# Mutations in an antibody Fv modelled against ORF86

Target, ORF86 from Gammaproteobacteria (residues written without a prefix): MSSCRVFEGRRYEVIFGSDVQRNGVYLELSDRTDAVIEILAEVFFYDEVGKVVFNTYKEGIPFQLIHWLVESATKEGWPITWPEL

Starting Fv (heavy chain H: and light chain L:, each numbered sequentially): VH: QVQLVQSGAEVKKPGSSVKVSCKASGGSIRYYGISWVRQAPGQGLEWMGGIVRFFGTINYAQKFQGRVTITADESTSTAYMELSSLRSEDTAVYYCARAGSREGPSSSHFYDAIGIWGQGTTVTVSS VL: QSALTQPASVSASPGQSITISCTGTSSDVRYFEYVSWYQQHPGKAPKLLIFDVSKRLSGVSHRFSGSKSGNTASLTISGLQAEDEADYYCASRLTGTTAVFGTGTKVTVL

The predicted pose of the binder on its target:
């Protein structure tokens, strides 16, 4: 489910993968405009314990890209819930 | 911790089939590559094939194409490998293993490093 | 061409360093971006040591290191210890969707 978007003249991608070190799965937002890929942020699912976290690796990430990343993670159906009141 | 627990040892006659199970306890197989790797006595590791349920992909090593069938059942977190038309040279320890996966340029997955291995299943083929 | 070439055996005394090579047979240099290394003691399942050429899995001794040059990857074991006596395998992708192991290297600690 790789997807690409162009925003303000730069090419961005959201990539799904799994991590053998952390034993979980991720959606990774990266800037792929240039030959050297820059990882900007990720949503990481620790599927063993059911915990979802958000990590950033750069400052000043346009909100549209974060919204896209979070929306993509939501569509995966990972257990993101709010406490009941 | 996730563990892969395989079915027990089997003794088979030439020409028959064997089906080995691999259950992931404490975790899921949905998002990961499940690879099957065998090792004949005194020999090296040989990749047989793998499955990624999330991407809907199954890949086999050319050597085993036509004799091996790999499946997975997410509801039981169990993968299976079936090898048919057994010969004496199929005598080996068969491992299941959970590998990383990642979307690739062609929208296919990559089999990344294999971080978790089952205990192995000895299959002996003799008449 | 279906396997990565490793030396059959390597031996050294405790405290010495050894290097195990893993060589592909052609133009598949980009698959060596994802080389992994495994240790296997007799009667045991393999264990992942190194992934993505040089990244150590958490809990693996810093005595193990990985590198590559061209289509040859290398595993170096420094400060060799008795428990390092085992078989070692590299692995990489053969295509985008299939994998291949190296021929294996038996390490003997003298």

All structures and outcomes below were computed rather than measured, and real binding may differ.

Round 1. H:p.Ser101Gln altered a CDR-H3 residue whose backbone hydrogen-bonded to target Ser18. The variant was assessed as strongly detrimental to predicted binding and was discarded. It could not be placed reliably on the target. A long polar side chain may have been hard to accommodate beside the paired backbones.

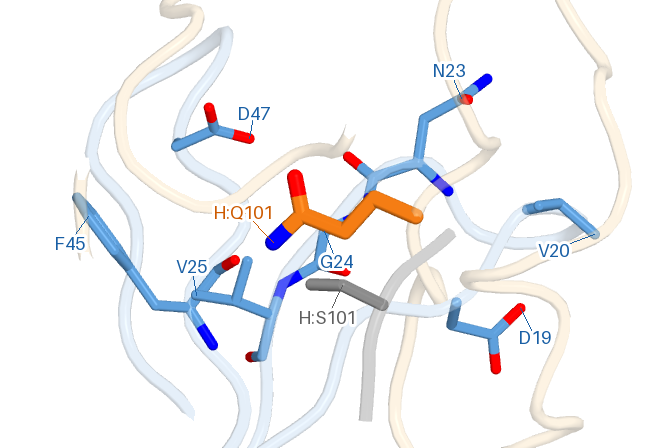
H:p.Ser101Gln overlaid on the earlier pose near target Asp19, Val20 and Asn23, with the old side chain gray, the new one orange and target residues blue. Here and below, any dashes link polar atoms that lie close in one sampled model; the discussion ignores those that don't recur across predictions.

Round 2. H:p.Ser28Leu replaced a CDR-H1 serine that only grazed target Asp47. Its predicted effect on binding was favorable, and it was carried forward. Leucine packed against Phe45 and Asp47, and its backbone hydrogen-bonded to Asp47. The larger nonpolar side chain probably reached aromatic surface that serine had left uncovered.

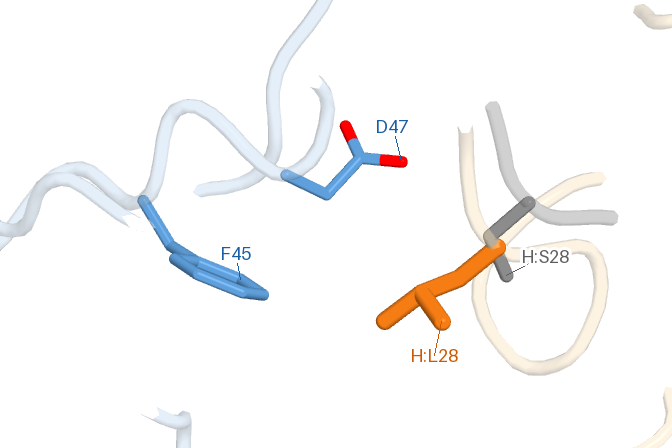
H:p.Ser28Leu with target Phe45 and Asp47.

Round 3. H:p.Gly26Pro changed a CDR-H1 glycine in marginal contact with target Glu48. Given this mutation, the Fv was expected to bind about as well as the best design so far, so glycine stayed. Proline rested against Glu48, but a nonpolar ring presumably gained little from a charged partner.

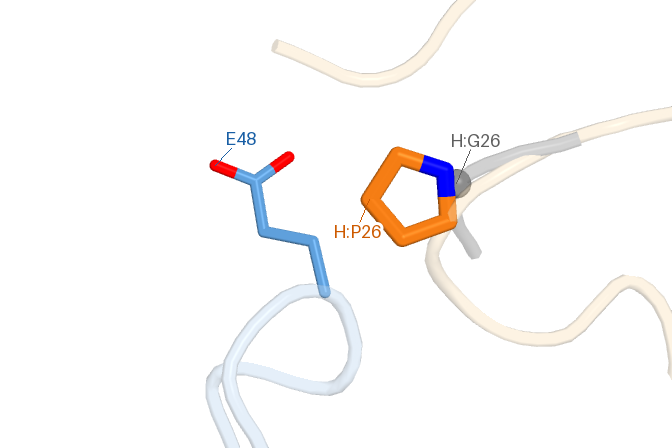
H:p.Gly26Pro with target Glu48.

Round 4. L:p.Leu57Ile exchanged a CDR-L2 leucine that lay against target Val20 and Gln21. The mutation appeared binding-neutral in the prediction and was not kept. Isoleucine held Val20 but lost Gln21, while H:Tyr32 gained packing on Gly24. The two similar side chains seemed largely interchangeable here.

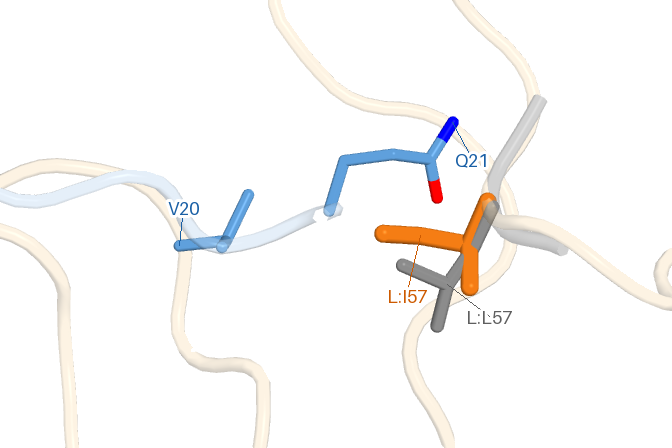
L:p.Leu57Ile with target Val20 and Gln21.

Round 5. H:p.Gly27Gln added a side chain where CDR-H1 brushed target Asp47. It pushed predicted binding downward and was dropped. Glutamine made no firmer contact, and H:Leu28 lost its backbone hydrogen bond to Asp47. Glycine may have permitted a loop shape that supported this bond.

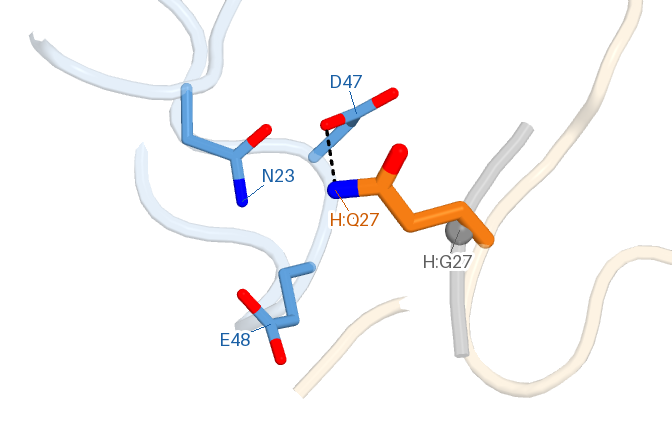
H:p.Gly27Gln with target Asn23, Asp47 and Glu48.

Round 6. H:p.Tyr32Leu + H:p.Arg102Leu altered two loops. In CDR-H1, the tyrosine had packed on target Ser18, Val25 and Asp47 and hydrogen-bonded to Asp47. In CDR-H3, the arginine had contacted Ile15 and Gly17, hydrogen-bonded to Tyr26 and formed a salt bridge with Glu28. The computed call was far worse, and the pair was rejected. No dependable pose emerged. Leucine could supply none of those side-chain polar bonds, although the two effects could not be separated.

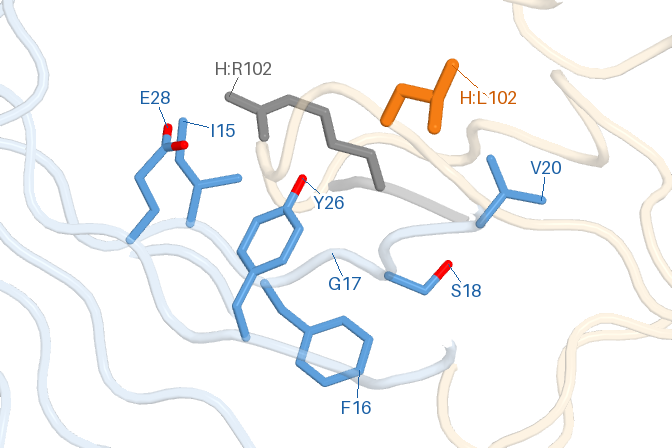
H:p.Arg102Leu overlaid on the earlier pose near target Ile15, Tyr26 and Glu28.

Round 7. H:p.Tyr31Lys replaced a CDR-H1 ring that lay against target Phe16, Val25 and Trp78 and hydrogen-bonded to Trp78. The variant was judged strongly detrimental to modelled binding and was set aside. Its placement was uncertain, so no new contacts could be assigned. A positive charge may have been poorly tolerated at this largely nonpolar patch.

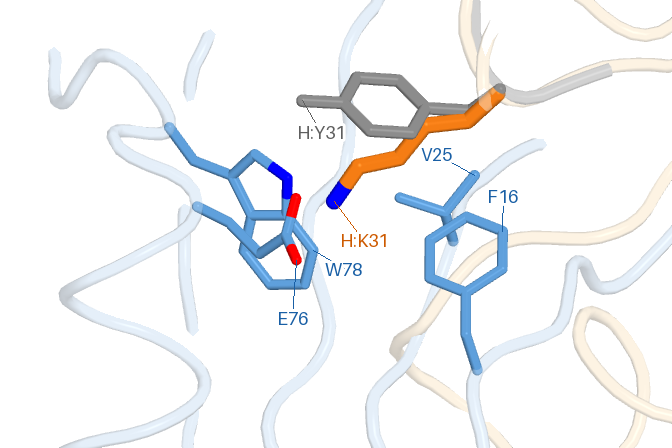
H:p.Tyr31Lys overlaid on the earlier pose near target Phe16, Val25 and Trp78.

Round 8. H:p.Leu28Asn revisited the leucine that packed on target Phe45 and Asp47 and bonded to Asp47 through its backbone. The predicted effect was unfavorable, so leucine remained. Asparagine made no stable contact, and framework residue H:Val2 lost its hold on Glu48. Together with round 2, this suggested that the site preferred nonpolar bulk to a small polar group.

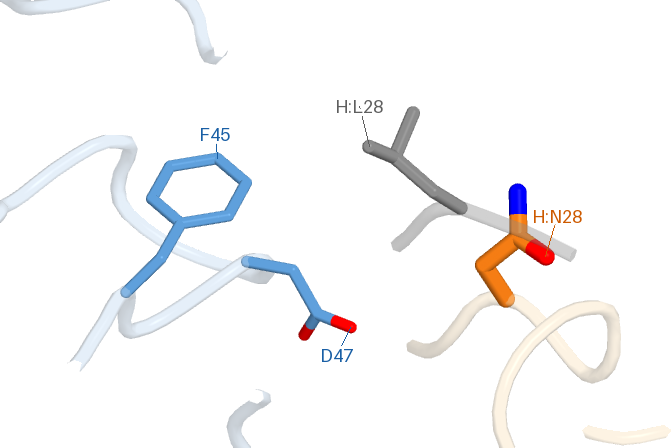
H:p.Leu28Asn with target Phe45 and Asp47.

Round 9. H:p.Phe54Tyr added a hydroxyl to a CDR-H2 ring that packed on target Phe16 and Glu76. With it, the Fv was expected to bind better, and the variant became the best design so far. Tyrosine kept both contacts and hydrogen-bonded to Glu76. The benefit likely came from giving the carboxylate a donor without sacrificing aromatic packing.

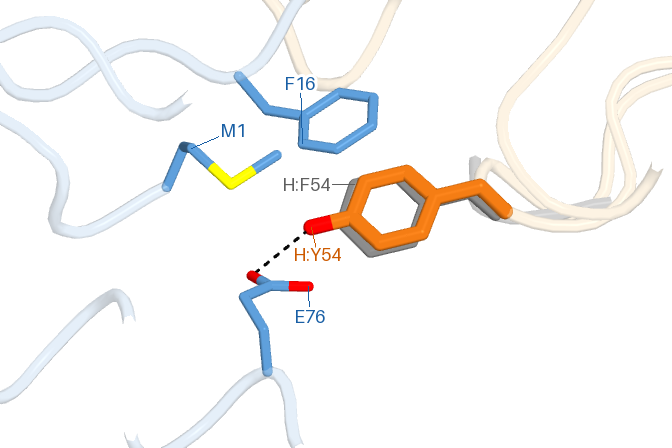
H:p.Phe54Tyr with target Met1, Phe16 and Glu76.

Round 10. H:p.Ser101Ile returned to the serine whose backbone bonded to target Ser18. The mutation seemed to help predicted binding and was retained. Isoleucine preserved those bonds and packed on Phe16 and Gly17, while H:Tyr31 gained a backbone hydrogen bond to Ser18. Unlike glutamine, isoleucine is nonpolar and β-branched, which probably suited both the neighboring surface and an extended backbone along the target strand.

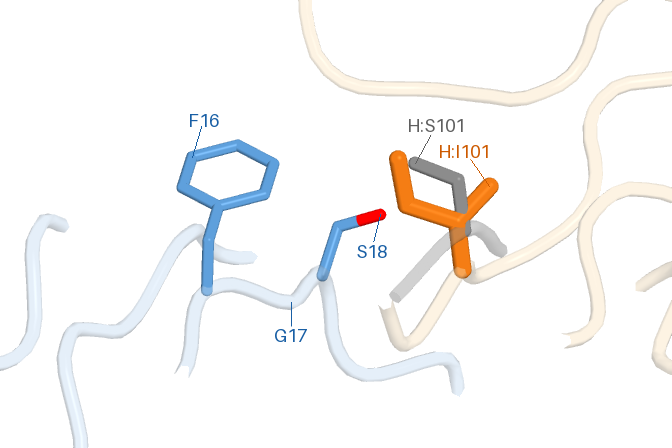
H:p.Ser101Ile with target Phe16, Gly17 and Ser18.

Round 11. H:p.Tyr54Phe + H:p.Arg102Ile changed a tyrosine that packed on target Met1, Phe16 and Glu76 and hydrogen-bonded to Glu76 and the Met1 backbone. It also replaced the arginine that engaged Ile15, Tyr26 and Glu28 while lying near the like-charged Arg32. The pair moved computed binding downward and was not adopted. Phenylalanine kept the packing without the hydrogen bonds, and isoleucine only skimmed the target. Lost polar bonds at either site could have contributed.

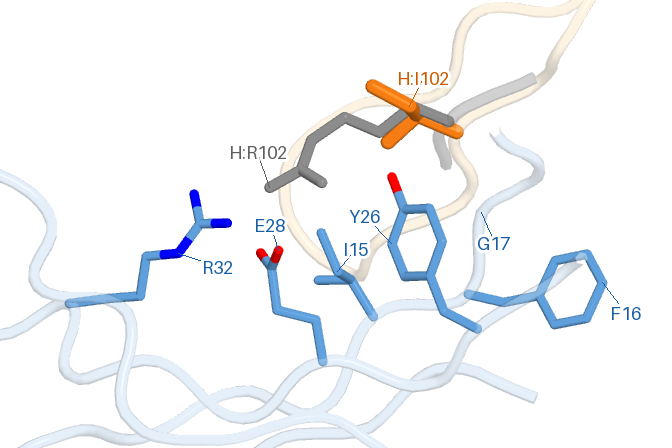
H:p.Arg102Ile with target Ile15, Tyr26, Glu28 and Arg32.

Round 12. H:p.Arg98Glu reversed the charge of a CDR-H3 residue hydrogen-bonded to target Asn23. The predicted call was far worse, and arginine was kept. Glutamate lost that bond and merely brushed Val20, while H:Val2 lost Glu48 and H:Leu28 lost its bond to Asp47. Repulsion from these acidic target residues may have added to the damage.

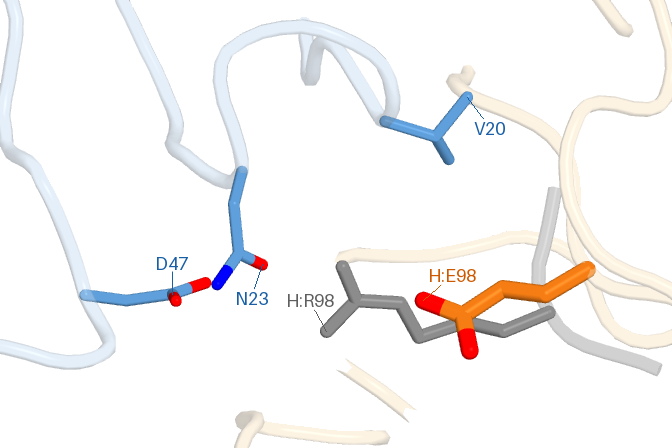
H:p.Arg98Glu with target Val20, Asn23 and Asp47.

Round 13. H:p.Arg102Phe changed only the arginine that packed on target Ile15 and bonded to Tyr26 and Glu28. The variant was rated detrimental to predicted binding and was discarded. The ring made only glancing contact with Phe16, Gly17 and Tyr26. In line with the leucine and isoleucine variants, nonpolar bulk apparently could not replace the salt bridge and hydrogen bond, even though it removed a positive charge near Arg32.

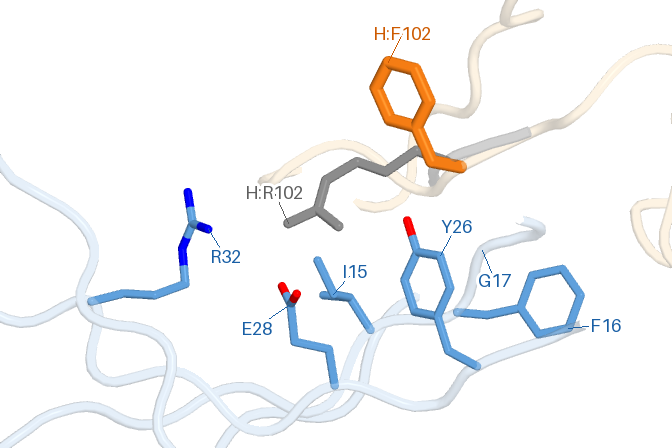
H:p.Arg102Phe with target Phe16, Gly17, Tyr26 and Glu28.

Round 14. H:p.Tyr31Glu replaced the ring lying on target Phe16, Val25 and Trp78, at a residue whose backbone bonded to Ser18. The modelled effect on binding was essentially null, and tyrosine stayed. Glutamate kept only the Ser18 bond and Val25 packing, while H:Leu28 traded its bond to Asp47 for one to Asn23. The ring was thus apparently dispensable, though the contacts did not explain why glutamate was tolerated and lysine was not.

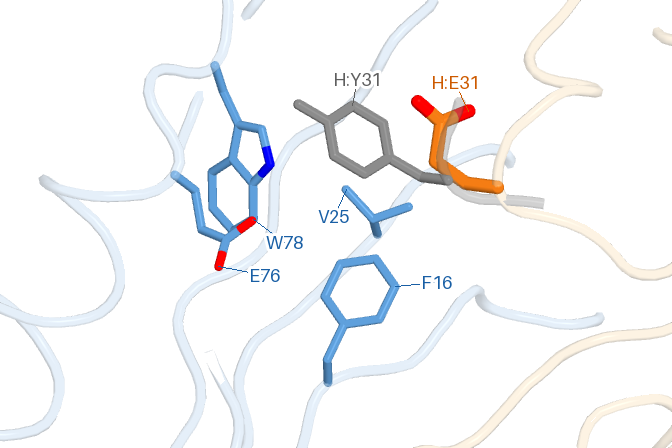
H:p.Tyr31Glu with target Phe16, Val25 and Trp78.

Round 15. H:p.Gly26Ser + H:p.Pro105Ala changed the glycine grazing target Glu48 and a CDR-H3 proline that packed on Glu13. Given both, the Fv was expected to bind better, and both were carried forward. Serine packed against Glu48 and hydrogen-bonded to it, which proline had not done in round 3. Alanine touched the target only lightly, and nearby H:Glu103 regained a hydrogen bond to the Phe16 backbone. The new Glu48 bond, a more relaxed CDR-H3 or both may have been responsible.

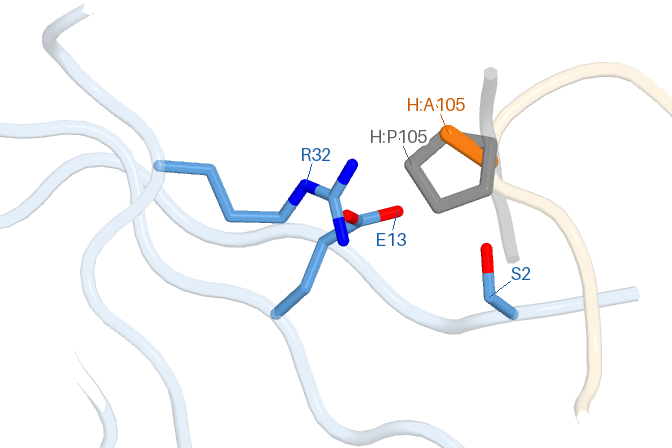
H:p.Pro105Ala with target Ser2, Glu13 and Arg32.

Round 16. H:p.Glu103Trp + L:p.Arg56Tyr replaced a CDR-H3 glutamate that packed on target Ser2 and Phe16 and hydrogen-bonded to the backbones of Met1, Ser2 and Phe16. It also changed a CDR-L2 arginine whose backbone bonded to Gln21. The pair appeared to hurt predicted binding and was dropped. Tryptophan retained only Ser2 packing and the backbone pairing with Phe16, and both L:Tyr56 and L:Ser58 lacked the earlier bonds to Gln21. Either set of lost bonds could have mattered.

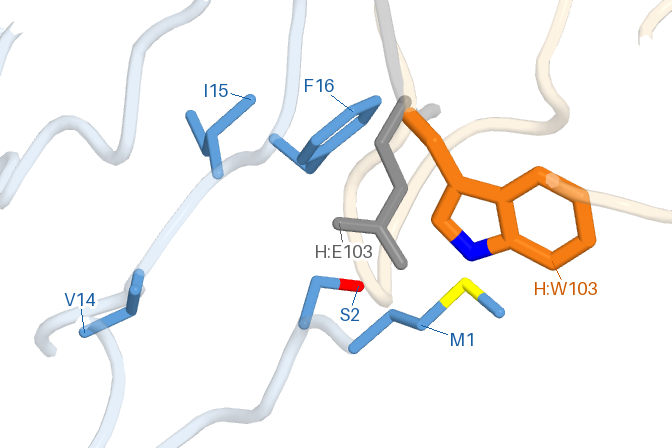
H:p.Glu103Trp with target Met1, Ser2 and Phe16.

Round 17. H:p.Tyr31His + L:p.Arg56Pro altered the tyrosine on target Phe16, Val25 and Trp78 and the arginine bonded through its backbone to Gln21. The pair drove computed binding sharply downward and was rejected. Histidine kept Phe16, Val25 and the backbone bond to Ser18 but lost Trp78, and H:Leu28 lost Phe45. Proline gave up the Gln21 bond and may have distorted CDR-L2, but neither mutation was tested alone.

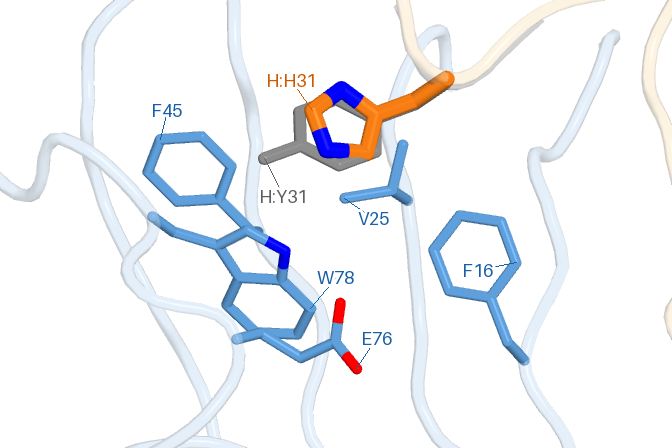
H:p.Tyr31His with target Phe16, Val25, Phe45 and Trp78.

The best design overall came from round 15 and carried H:p.Gly26Ser + H:p.Ser28Leu + H:p.Phe54Tyr + H:p.Ser101Ile + H:p.Pro105Ala. It was predicted to bind far better than the starting Fv, with a confidently modelled interface.

Final Fv: VH: QVQLVQSGAEVKKPGSSVKVSCKASSGLIRYYGISWVRQAPGQGLEWMGGIVRYFGTINYAQKFQGRVTITADESTSTAYMELSSLRSEDTAVYYCARAGIREGASSSHFYDAIGIWGQGTTVTVSS VL: QSALTQPASVSASPGQSITISCTGTSSDVRYFEYVSWYQQHPGKAPKLLIFDVSKRLSGVSHRFSGSKSGNTASLTISGLQAEDEADYYCASRLTGTTAVFGTGTKVTVL

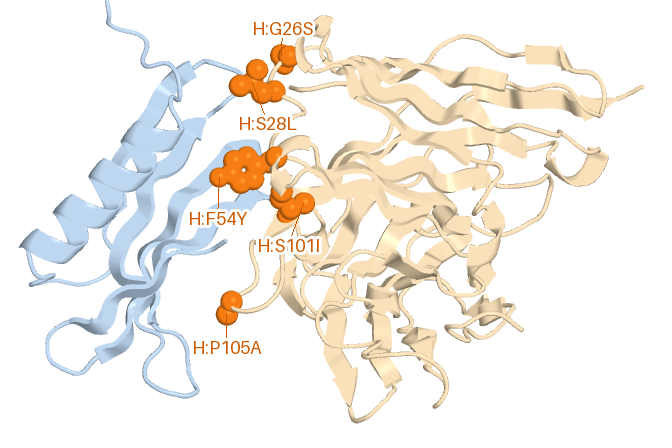
The whole final complex, with the target pale blue, the binder pale orange and side chains that differ from the start shown as orange spheres.

Against ORF86, the predictions favored a CDR-H3 that paired with the target backbone at Phe16 and Ser18, with a branched nonpolar residue at H:101. They favored arginine at H:98 for Asn23 and at H:102 for Tyr26 and Glu28, along with leucine at H:28 for Phe45 and tyrosine at H:54 for Phe16 and Glu76. Serine at H:26 and alanine at H:105 were supported only as a pair. H:Tyr32, H:Glu103 and L:Arg56 also supplied hydrogen bonds and appeared worth keeping, although each was changed only in combination. H:Phe55 on Phe16 and the light-chain contacts with Val20 and Gln21 completed the interface.

The predictions tolerated glutamate at H:31, proline at H:26 and isoleucine at L:57 without clear gain. They disfavored glutamine at H:27 or H:101, asparagine at H:28, lysine at H:31, charge reversal at H:98 and nonpolar replacements at H:102.